Design review of a minibinder against an Actinomadura TldD/PmbA family protein

The binder covers a patch of this TldD/PmbA family protein where a leucine-bearing loop, short strands, an aspartate-rich loop and an arginine-bearing helix lie together. The surface mixes hydrophobic side chains, exposed backbone and charges of both signs.

Target sequence, possibly one domain of the protein: MPQPNDEAISHLTALAERLNDADLLVERAFGQRYPQLSIKNTNMRDGRGWELLSGAIGVVVDRGQSWFTWDDGDRISPTELVDVAAERVMRALTVSRPV

Starting binder, 69 residues forming two helices: MSLREELLVYEEAFLRNVASYYRDVEEVRRRPDASREEVEAKAREAAELAESLRRRHERKTAERLREAA

Structure prediction before any mutation:
Amino acid sequence: MPQPNDEAISHLTALAERLNDADLLVERAFGQRYPQLSIKNTNMRDGRGWELLSGAIGVVVDRGQSWFTWDDGDRISPTELVDVAAERVMRALTVSRPV
Amino acid sequence: MSLREELLVYEEAFLRNVASYYRDVEEVRRRPDASREEVEAKAREAAELAESLRRRHERKTAERLREAA
């Protein structure tokens, strides 16, 4: 049985483990039609920053290359570059300093 | 926090993150062994990331404003 979702889940799990920031709530939505990470910034100082600083990340395979991809189709990085993806996600979803 | 304050904080984060992409380009430029091609490739990457972040910023801002109306 081909399980392309299993590879996507593996990649998303690795990304989730890299997203270790106190302000980010990372939820694993692997039981959905397409596995995703749902990420929200929970910084209370930003009031309702949950809506502005949130996103969903999936995996798309294009011409044999897997990509971490935002839910609107923008590509983040190849799935092999997990640390690059994590940095880009944190830069997009946080209000403060680069770490 | 008011809606206005939310959007100002979000805009500041956006501008700071864009600046960080271009700071990455400056770091490559400062390397004595960096080729012109390396600098240009990093600059193209920064521009692509900044444009992607700008589109996301505009979309999220528009969605938030619609929700508030």

All structures and binding changes here are computed predictions, not experimental observations. Each candidate is made from the template, the best design so far, and compared with it. Mutated positions always belong to the binder.

1. The mutations are Y to W at position 10, L to E at 49, R to K at 55 and R to H at 56. Y10 rests on target L52 and L53, L49 meets target R88, R55 pairs with target D74, and R56 touches target W70 and the S54 backbone. The candidate is far inferior by the score. It cannot be placed reliably on the target, so the cause is uncertain, but contacts across much of the site are put at risk.

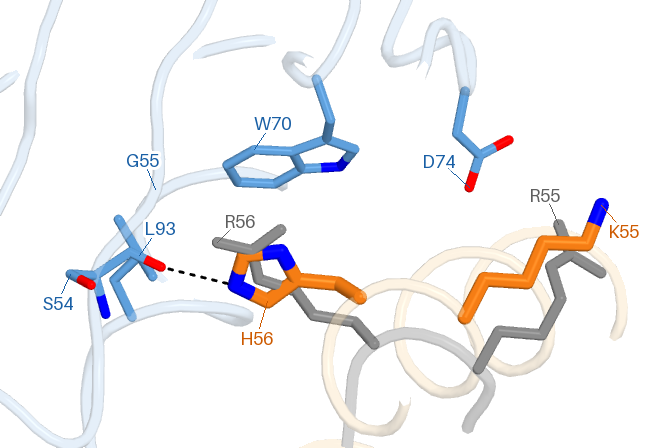
R to H at 56 and R to K at 55 near target S54, W70 and D74, with old side chains gray, new ones orange and target residues blue. Dashes in these pictures mark polar contacts in a single prediction; the text counts only contacts that most of the models share.

2. L to T at position 53 accompanies K to F at 60. L53 lies against target A92, while K60 hydrogen-bonds to target S54 and the E51 backbone. The calculation strongly disfavors the pair and yields no dependable complex. Threonine offers less hydrophobic surface and phenylalanine cannot replace lysine's hydrogen bonds, so either could be responsible.

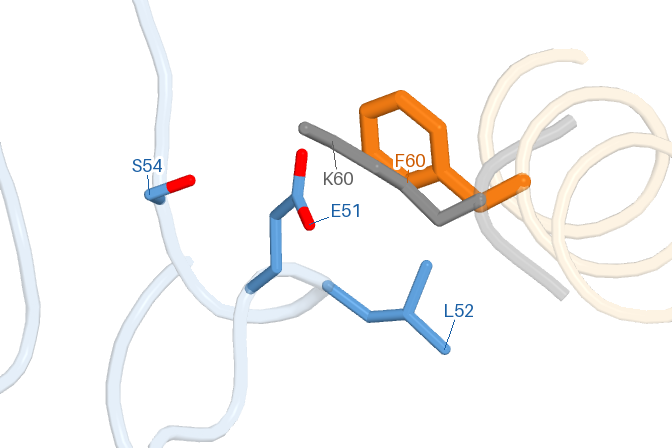
K to F at 60 beside target E51, L52 and S54.

3. E to D at position 45 shortens the salt-bridge partner of target R88, and K to F at 60 again replaces the donor to target E51 and S54. The predicted effect is strongly negative, with the binding mode unresolved. Suspicion falls on the recurring F60, although it is never tested alone.

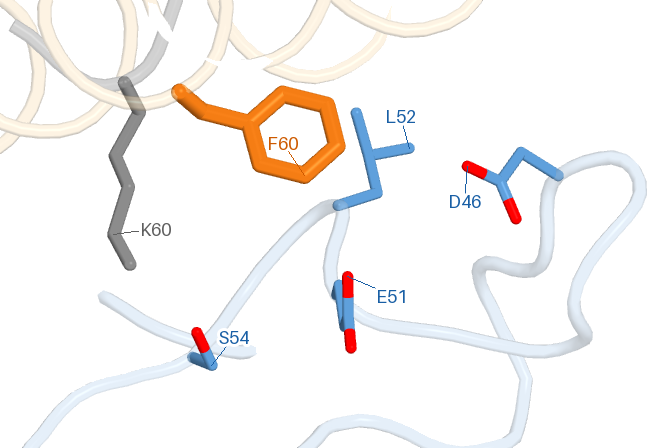
K to F at 60 with target D46, E51, L52 and S54.

4. M to H at position 1 comes with R to I at 64. M1 only grazes target R45, and R64 leans on target L52. This candidate underperforms in silico and has no trustworthy placement. Short, branched isoleucine may not reach the target loop as arginine does.

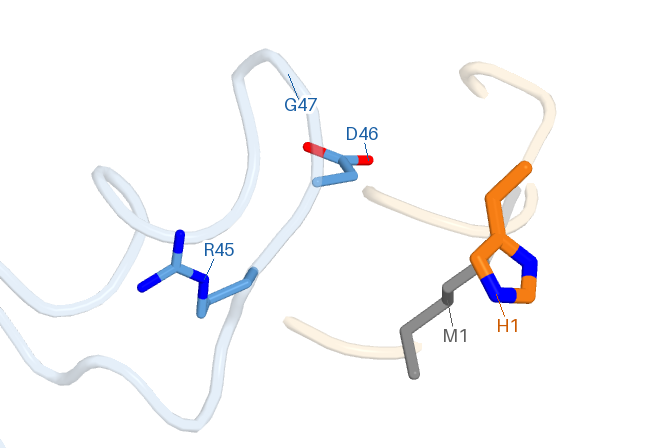
M to H at 1 near target R45, D46 and G47.

5. The mutations are M to N at position 1, E to H at 6, L to F at 7 and L to Y at 49. M1 and L7 brush target R45 and L52 respectively, E6 contacts target R48 and L52, and L49 meets target R88. By the score, the result is far inferior. Bulky rings might crowd the interface, but there is no reliable structure to check.

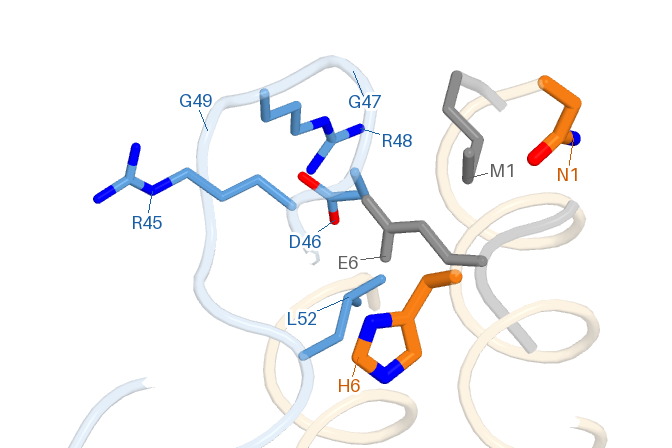
E to H at 6 and M to N at 1 near target R45, R48 and L52.

6. The sole mutation, E to L at position 58, alters a second-helix residue with no lasting target contact. The calculation favors it, and L58 enters the template. Leucine makes no lasting contact either, so the interface does not explain the gain. Its strong helical preference may steady the binder.

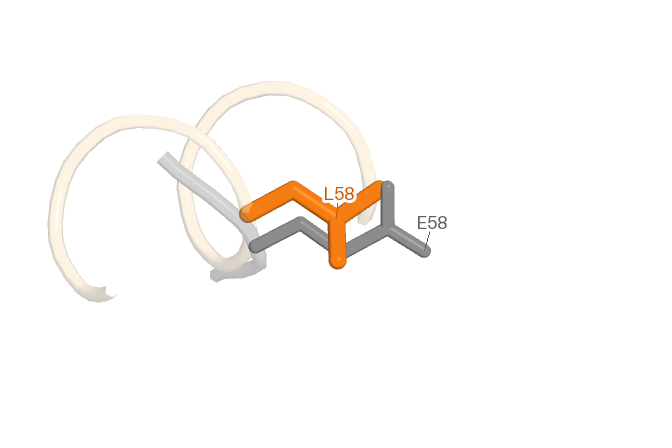
E to L at 58, with no target residue near enough to draw.

7. This candidate carries E to Q at position 6, Y to Q at 10, L to V at 53 and R to T at 64. E6, Y10 and R64 all touch target L52, and L53 covers target A92. It underperforms badly in silico. Its placement is uncertain, but smaller residues at 10, 53 and 64 probably leave hydrophobic surface uncovered.

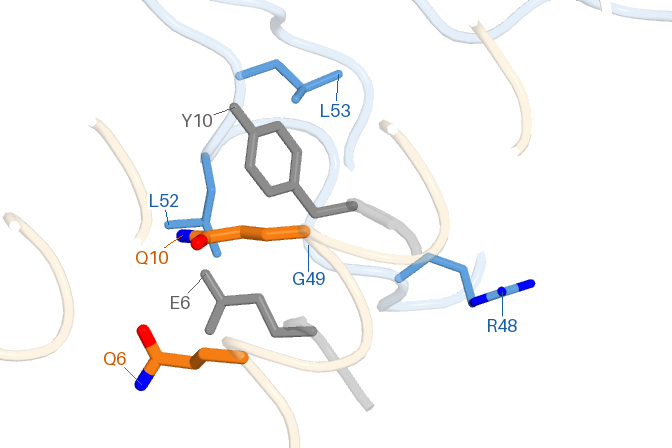
E to Q at 6 and Y to Q at 10 beside target R48, G49, L52 and L53.

8. R to P at position 55 replaces the arginine that pairs with target D74. The predicted effect is large and negative, and no credible complex emerges. Proline cannot form that salt bridge and lacks the backbone hydrogen a helix needs, so both contact and fold may suffer.

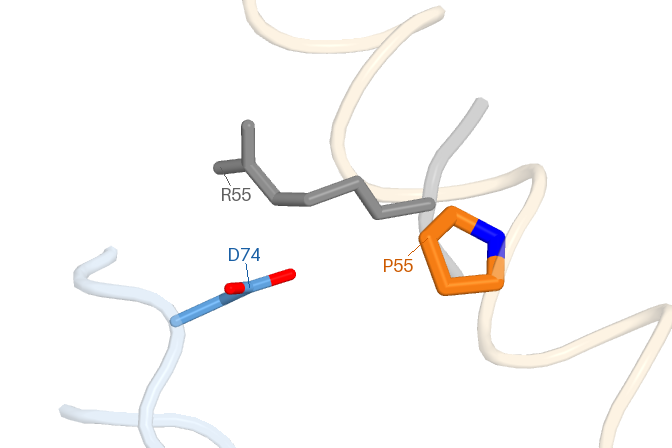
R to P at 55 next to target D74.

9. Y to F at position 21 joins R to E at 59. Y21 lies against target R91, and R59 forms salt bridges with target D71 and D72. The candidate is heavily disfavored by the calculation. Without a settled structure, the likeliest explanation is repulsion between the new glutamate and those aspartates.

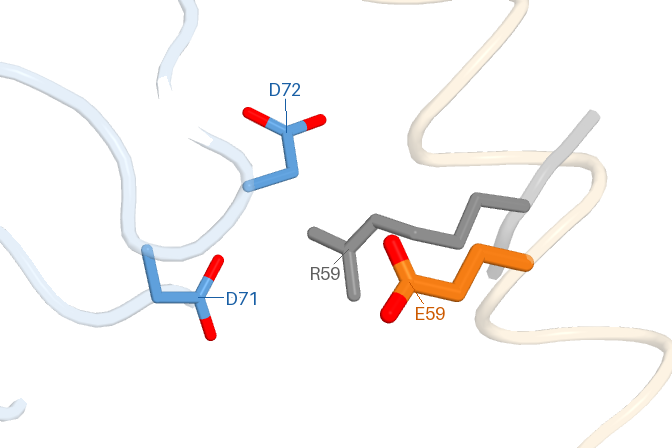
R to E at 59 facing target D71 and D72.

10. The mutations are E to L at position 6, V to M at 9, R to D at 59 and K to A at 60. E6 hydrogen-bonds to the target's G49 backbone, V9 touches target M44, R59 pairs with target D71 and D72, and K60 bonds to target E51 and S54. The result is far inferior by the score, with no clear binding mode. An acid again faces acids, and losing the lysine's hydrogen bonds may add to the cost.

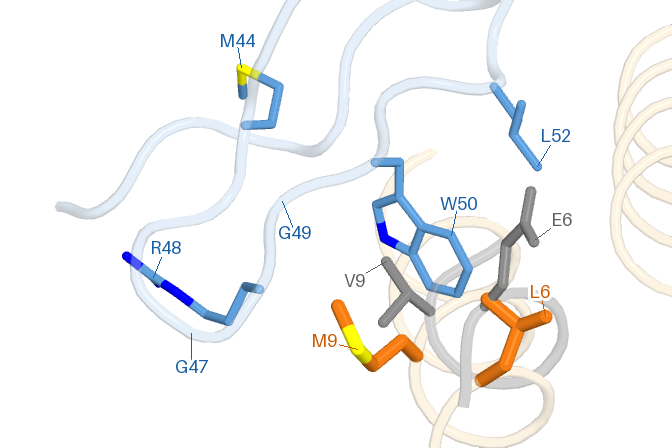
E to L at 6 and V to M at 9 near target M44, G49, W50 and L52.

11. D to S at position 24 and E to D at 45 alter the salt-bridge partners of target R91 and R88 respectively. The predicted effect is negative. Neither new residue keeps hold of the target, and binder S52 loses its hydrogen bond to target D74. Losing these links apparently outweighs any relief of repulsion between binder D24 and target E87.

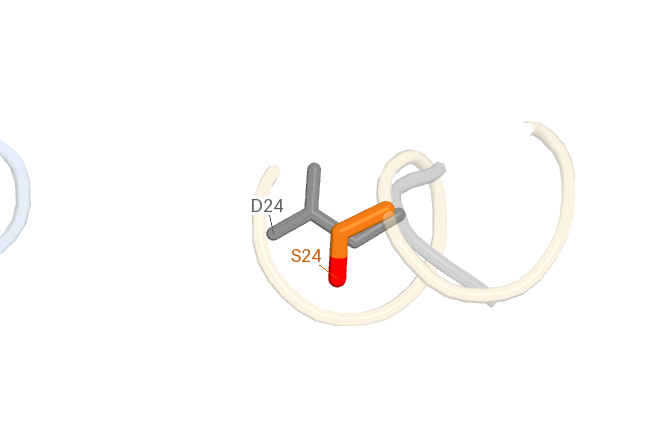
D to S at 24, with the old binder overlaid on the new pose and no target residue near enough to draw.

12. Here the mutations are E to K at position 6, R to Q at 16, D to E at 24 and L to A at 53. E6 contacts target G49 and L52, R16 skims target V95, D24 pairs with target R91, and L53 covers target A92. The calculation strongly disfavors the set and leaves its placement unclear. Alanine may open a cavity, and lysine may be repelled by target R48.

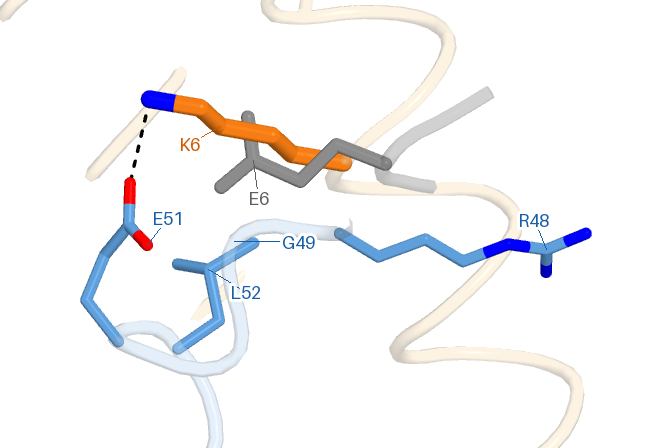
E to K at 6 beside target R48, G49, E51 and L52.

13. This candidate combines L to V at position 7, V to F at 9, D to Y at 24 and R to H at 59. L7 grazes target L52, V9 meets target M44, D24 pairs with target R91, and R59 with target D71 and D72. In silico it underperforms by a wide margin. Lost charge pairing or added bulk could be responsible, but the modelled complex is too uncertain to tell.

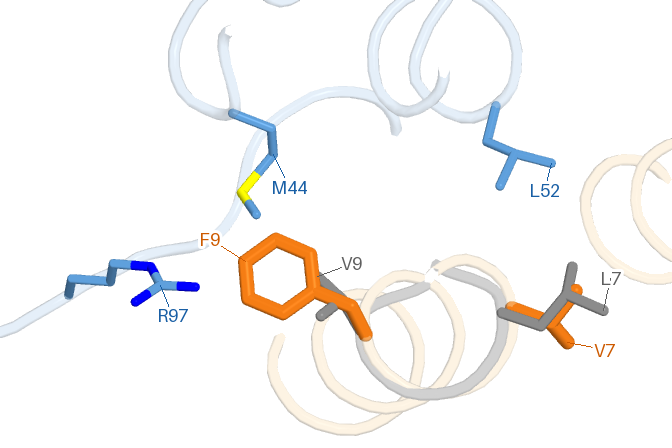
V to F at 9 and L to V at 7, overlaid on the earlier design's pose, near target M44, L52 and R97.

14. The mutations are A to Q at position 13, Y to I at 21, R to Y at 59 and E to R at 67. A13 touches target V95, Y21 touches target R91, R59 pairs with target D71 and D72, and E67 sits near the like-charged target E51. The candidate is far superior by the score, and all four mutations enter the template. Q13 adds a hydrogen bond to the target's S96 backbone, and R67 turns a repulsion into a salt bridge with target E51. I21 and Y59 still lie against target R91 and D72, though position 59 gives up its salt bridges. Binder E48 takes over from E45 as the partner of target R88, and binder L49 gains contact with target E87 and R91. Binder N17 and S52 lose hydrogen bonds to target T94 and D74. The charge reversal and glutamine's reach are plausible contributors, but neither is isolated.

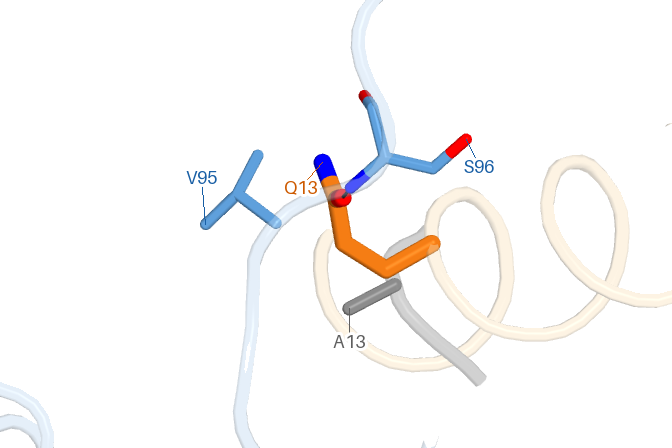
A to Q at 13 beside target V95 and S96.

15. S to H at position 52 enlarges a residue in faint contact with target R88, while R to E at 67 replaces the partner of target E51. The candidate is about level by the score, and the template stays. H52 hydrogen-bonds to target W70 and nestles against target I76 and R88, whereas E67 again faces a like charge. A gain and a loss may be cancelling.

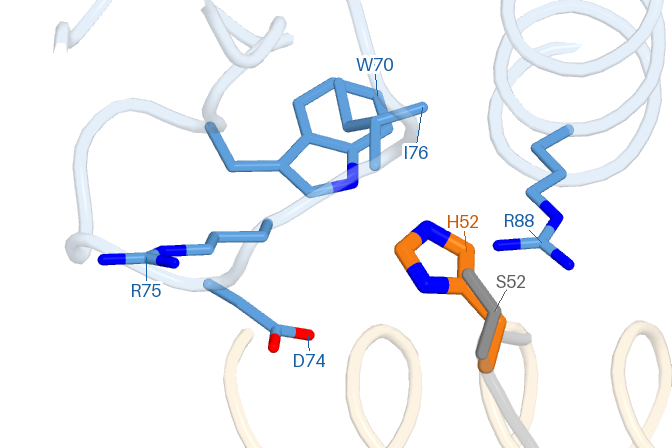
S to H at 52 among target W70, D74, I76 and R88.

16. K to R at position 60 accompanies R to E at 67. K60 bonds to the backbone of target E51 and S54, and R67 pairs with target E51. The calculation disfavors this combination. R60 still hydrogen-bonds to target S54 but no longer to its backbone, and E67 makes no lasting contact. The missing salt bridge, here without H52 to offset it, may explain the decline, though R60 could contribute.

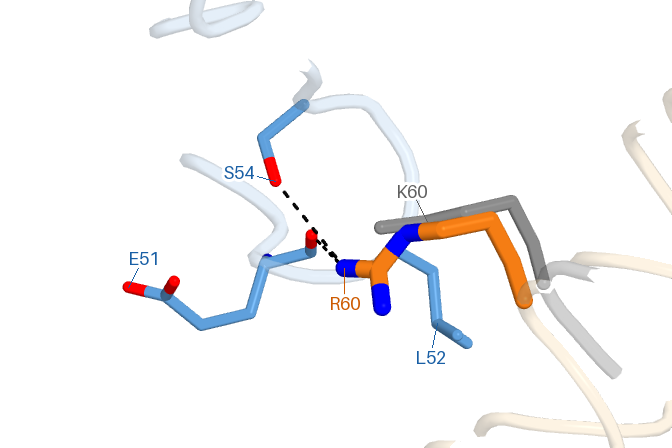
K to R at 60 beside target E51, L52 and S54.

17. Y to S at position 10 comes with Y to F at 59. Y10 spreads over target W50, L52 and L53, and Y59 rests on target D72. The predicted effect is strongly negative. F59 keeps its contact, but S10 reaches only target L52, which binder E6 no longer touches. Losing the ring at 10 is therefore the likelier cause.

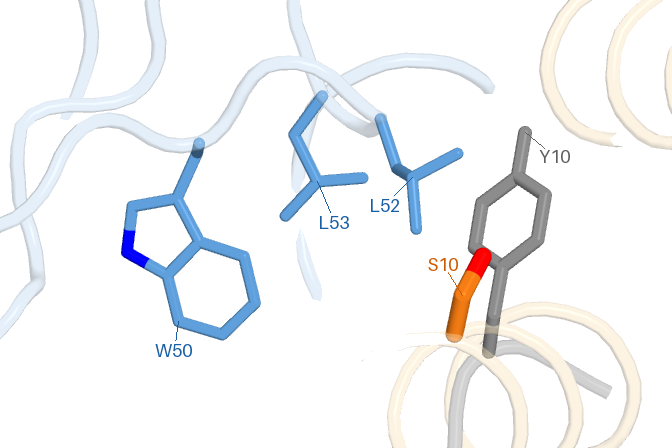
Y to S at 10 against target W50, L52 and L53.

18. E to L at position 11 changes a first-helix residue with no persistent target contact. The calculation is essentially indifferent, so the template is unchanged. L11 also stays off the target. Binder Q13 shifts from target V95 and S96 to the R91 backbone, and binder S20 loses its hydrogen bond to target R91, with little apparent net effect.

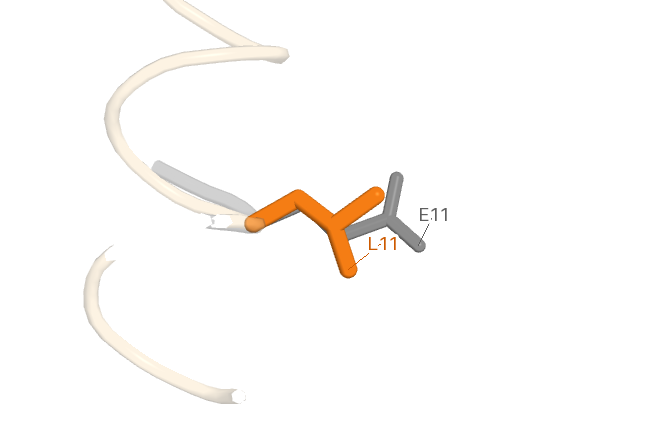
E to L at 11, with no target residue within drawing range.

19. E to L at position 11 returns alongside A to D at 19, and neither original residue holds a target contact. The candidate outperforms the template in silico, and both mutations are kept. Neither new side chain engages the target, and binder Q13 again moves its hydrogen bond to target R91. Since L11 alone is neutral, D19 appears to make the difference, by itself or together with L11. The contacts do not explain why.

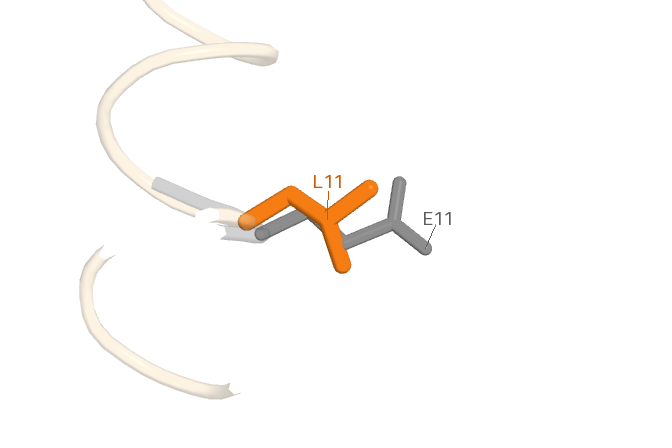
E to L at 11 in this candidate, with no target residue close enough to show.

Candidate 19 is the best design overall, far superior to the start by the score and with a confidently predicted interface. It carries L58 from candidate 6, then Q13, I21, Y59 and R67 from candidate 14, and its own L11 and D19.

Final sequence: MSLREELLVYLEQFLRNVDSIYRDVEEVRRRPDASREEVEAKAREAAELAESLRRRHLYKTAERLRRAA

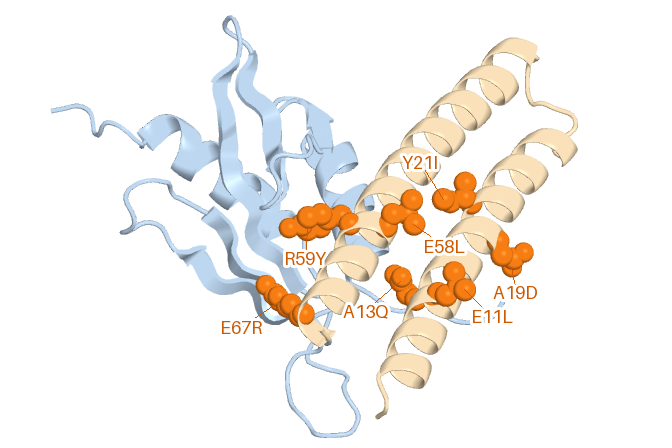
The whole final complex, with the target pale blue, the binder pale orange and side chains that differ from the start as orange spheres.

Along the target's leucine-bearing loop, the predictions favor tyrosine at binder position 10 over target L52 and L53, with binder E6, V9 and R64 covering target W50 and L52. They favor lysine at 60 to hydrogen-bond to the backbone of target E51 and S54, and arginine at 67 opposite target E51. At the acidic loop, binder R55 and R56 pair with target D74 and D71, while position 59 can be an uncharged tyrosine. The target helix suits leucines at binder 49 and 53, flanked by acids at 24 and 48 for target R91 and R88. The amides of binder Q13 and N17 reach nearby target backbone.

The predictions argue against proline at 55 and, less directly, against acids at 59 or 67, smaller residues at 10 or 53, and nonpolar residues at 60. Most of these preferences come from grouped mutations and remain inferences. Positions off the interface also deserve attention, since the calculation favors leucine at 58 and, alongside L11, aspartate at 19.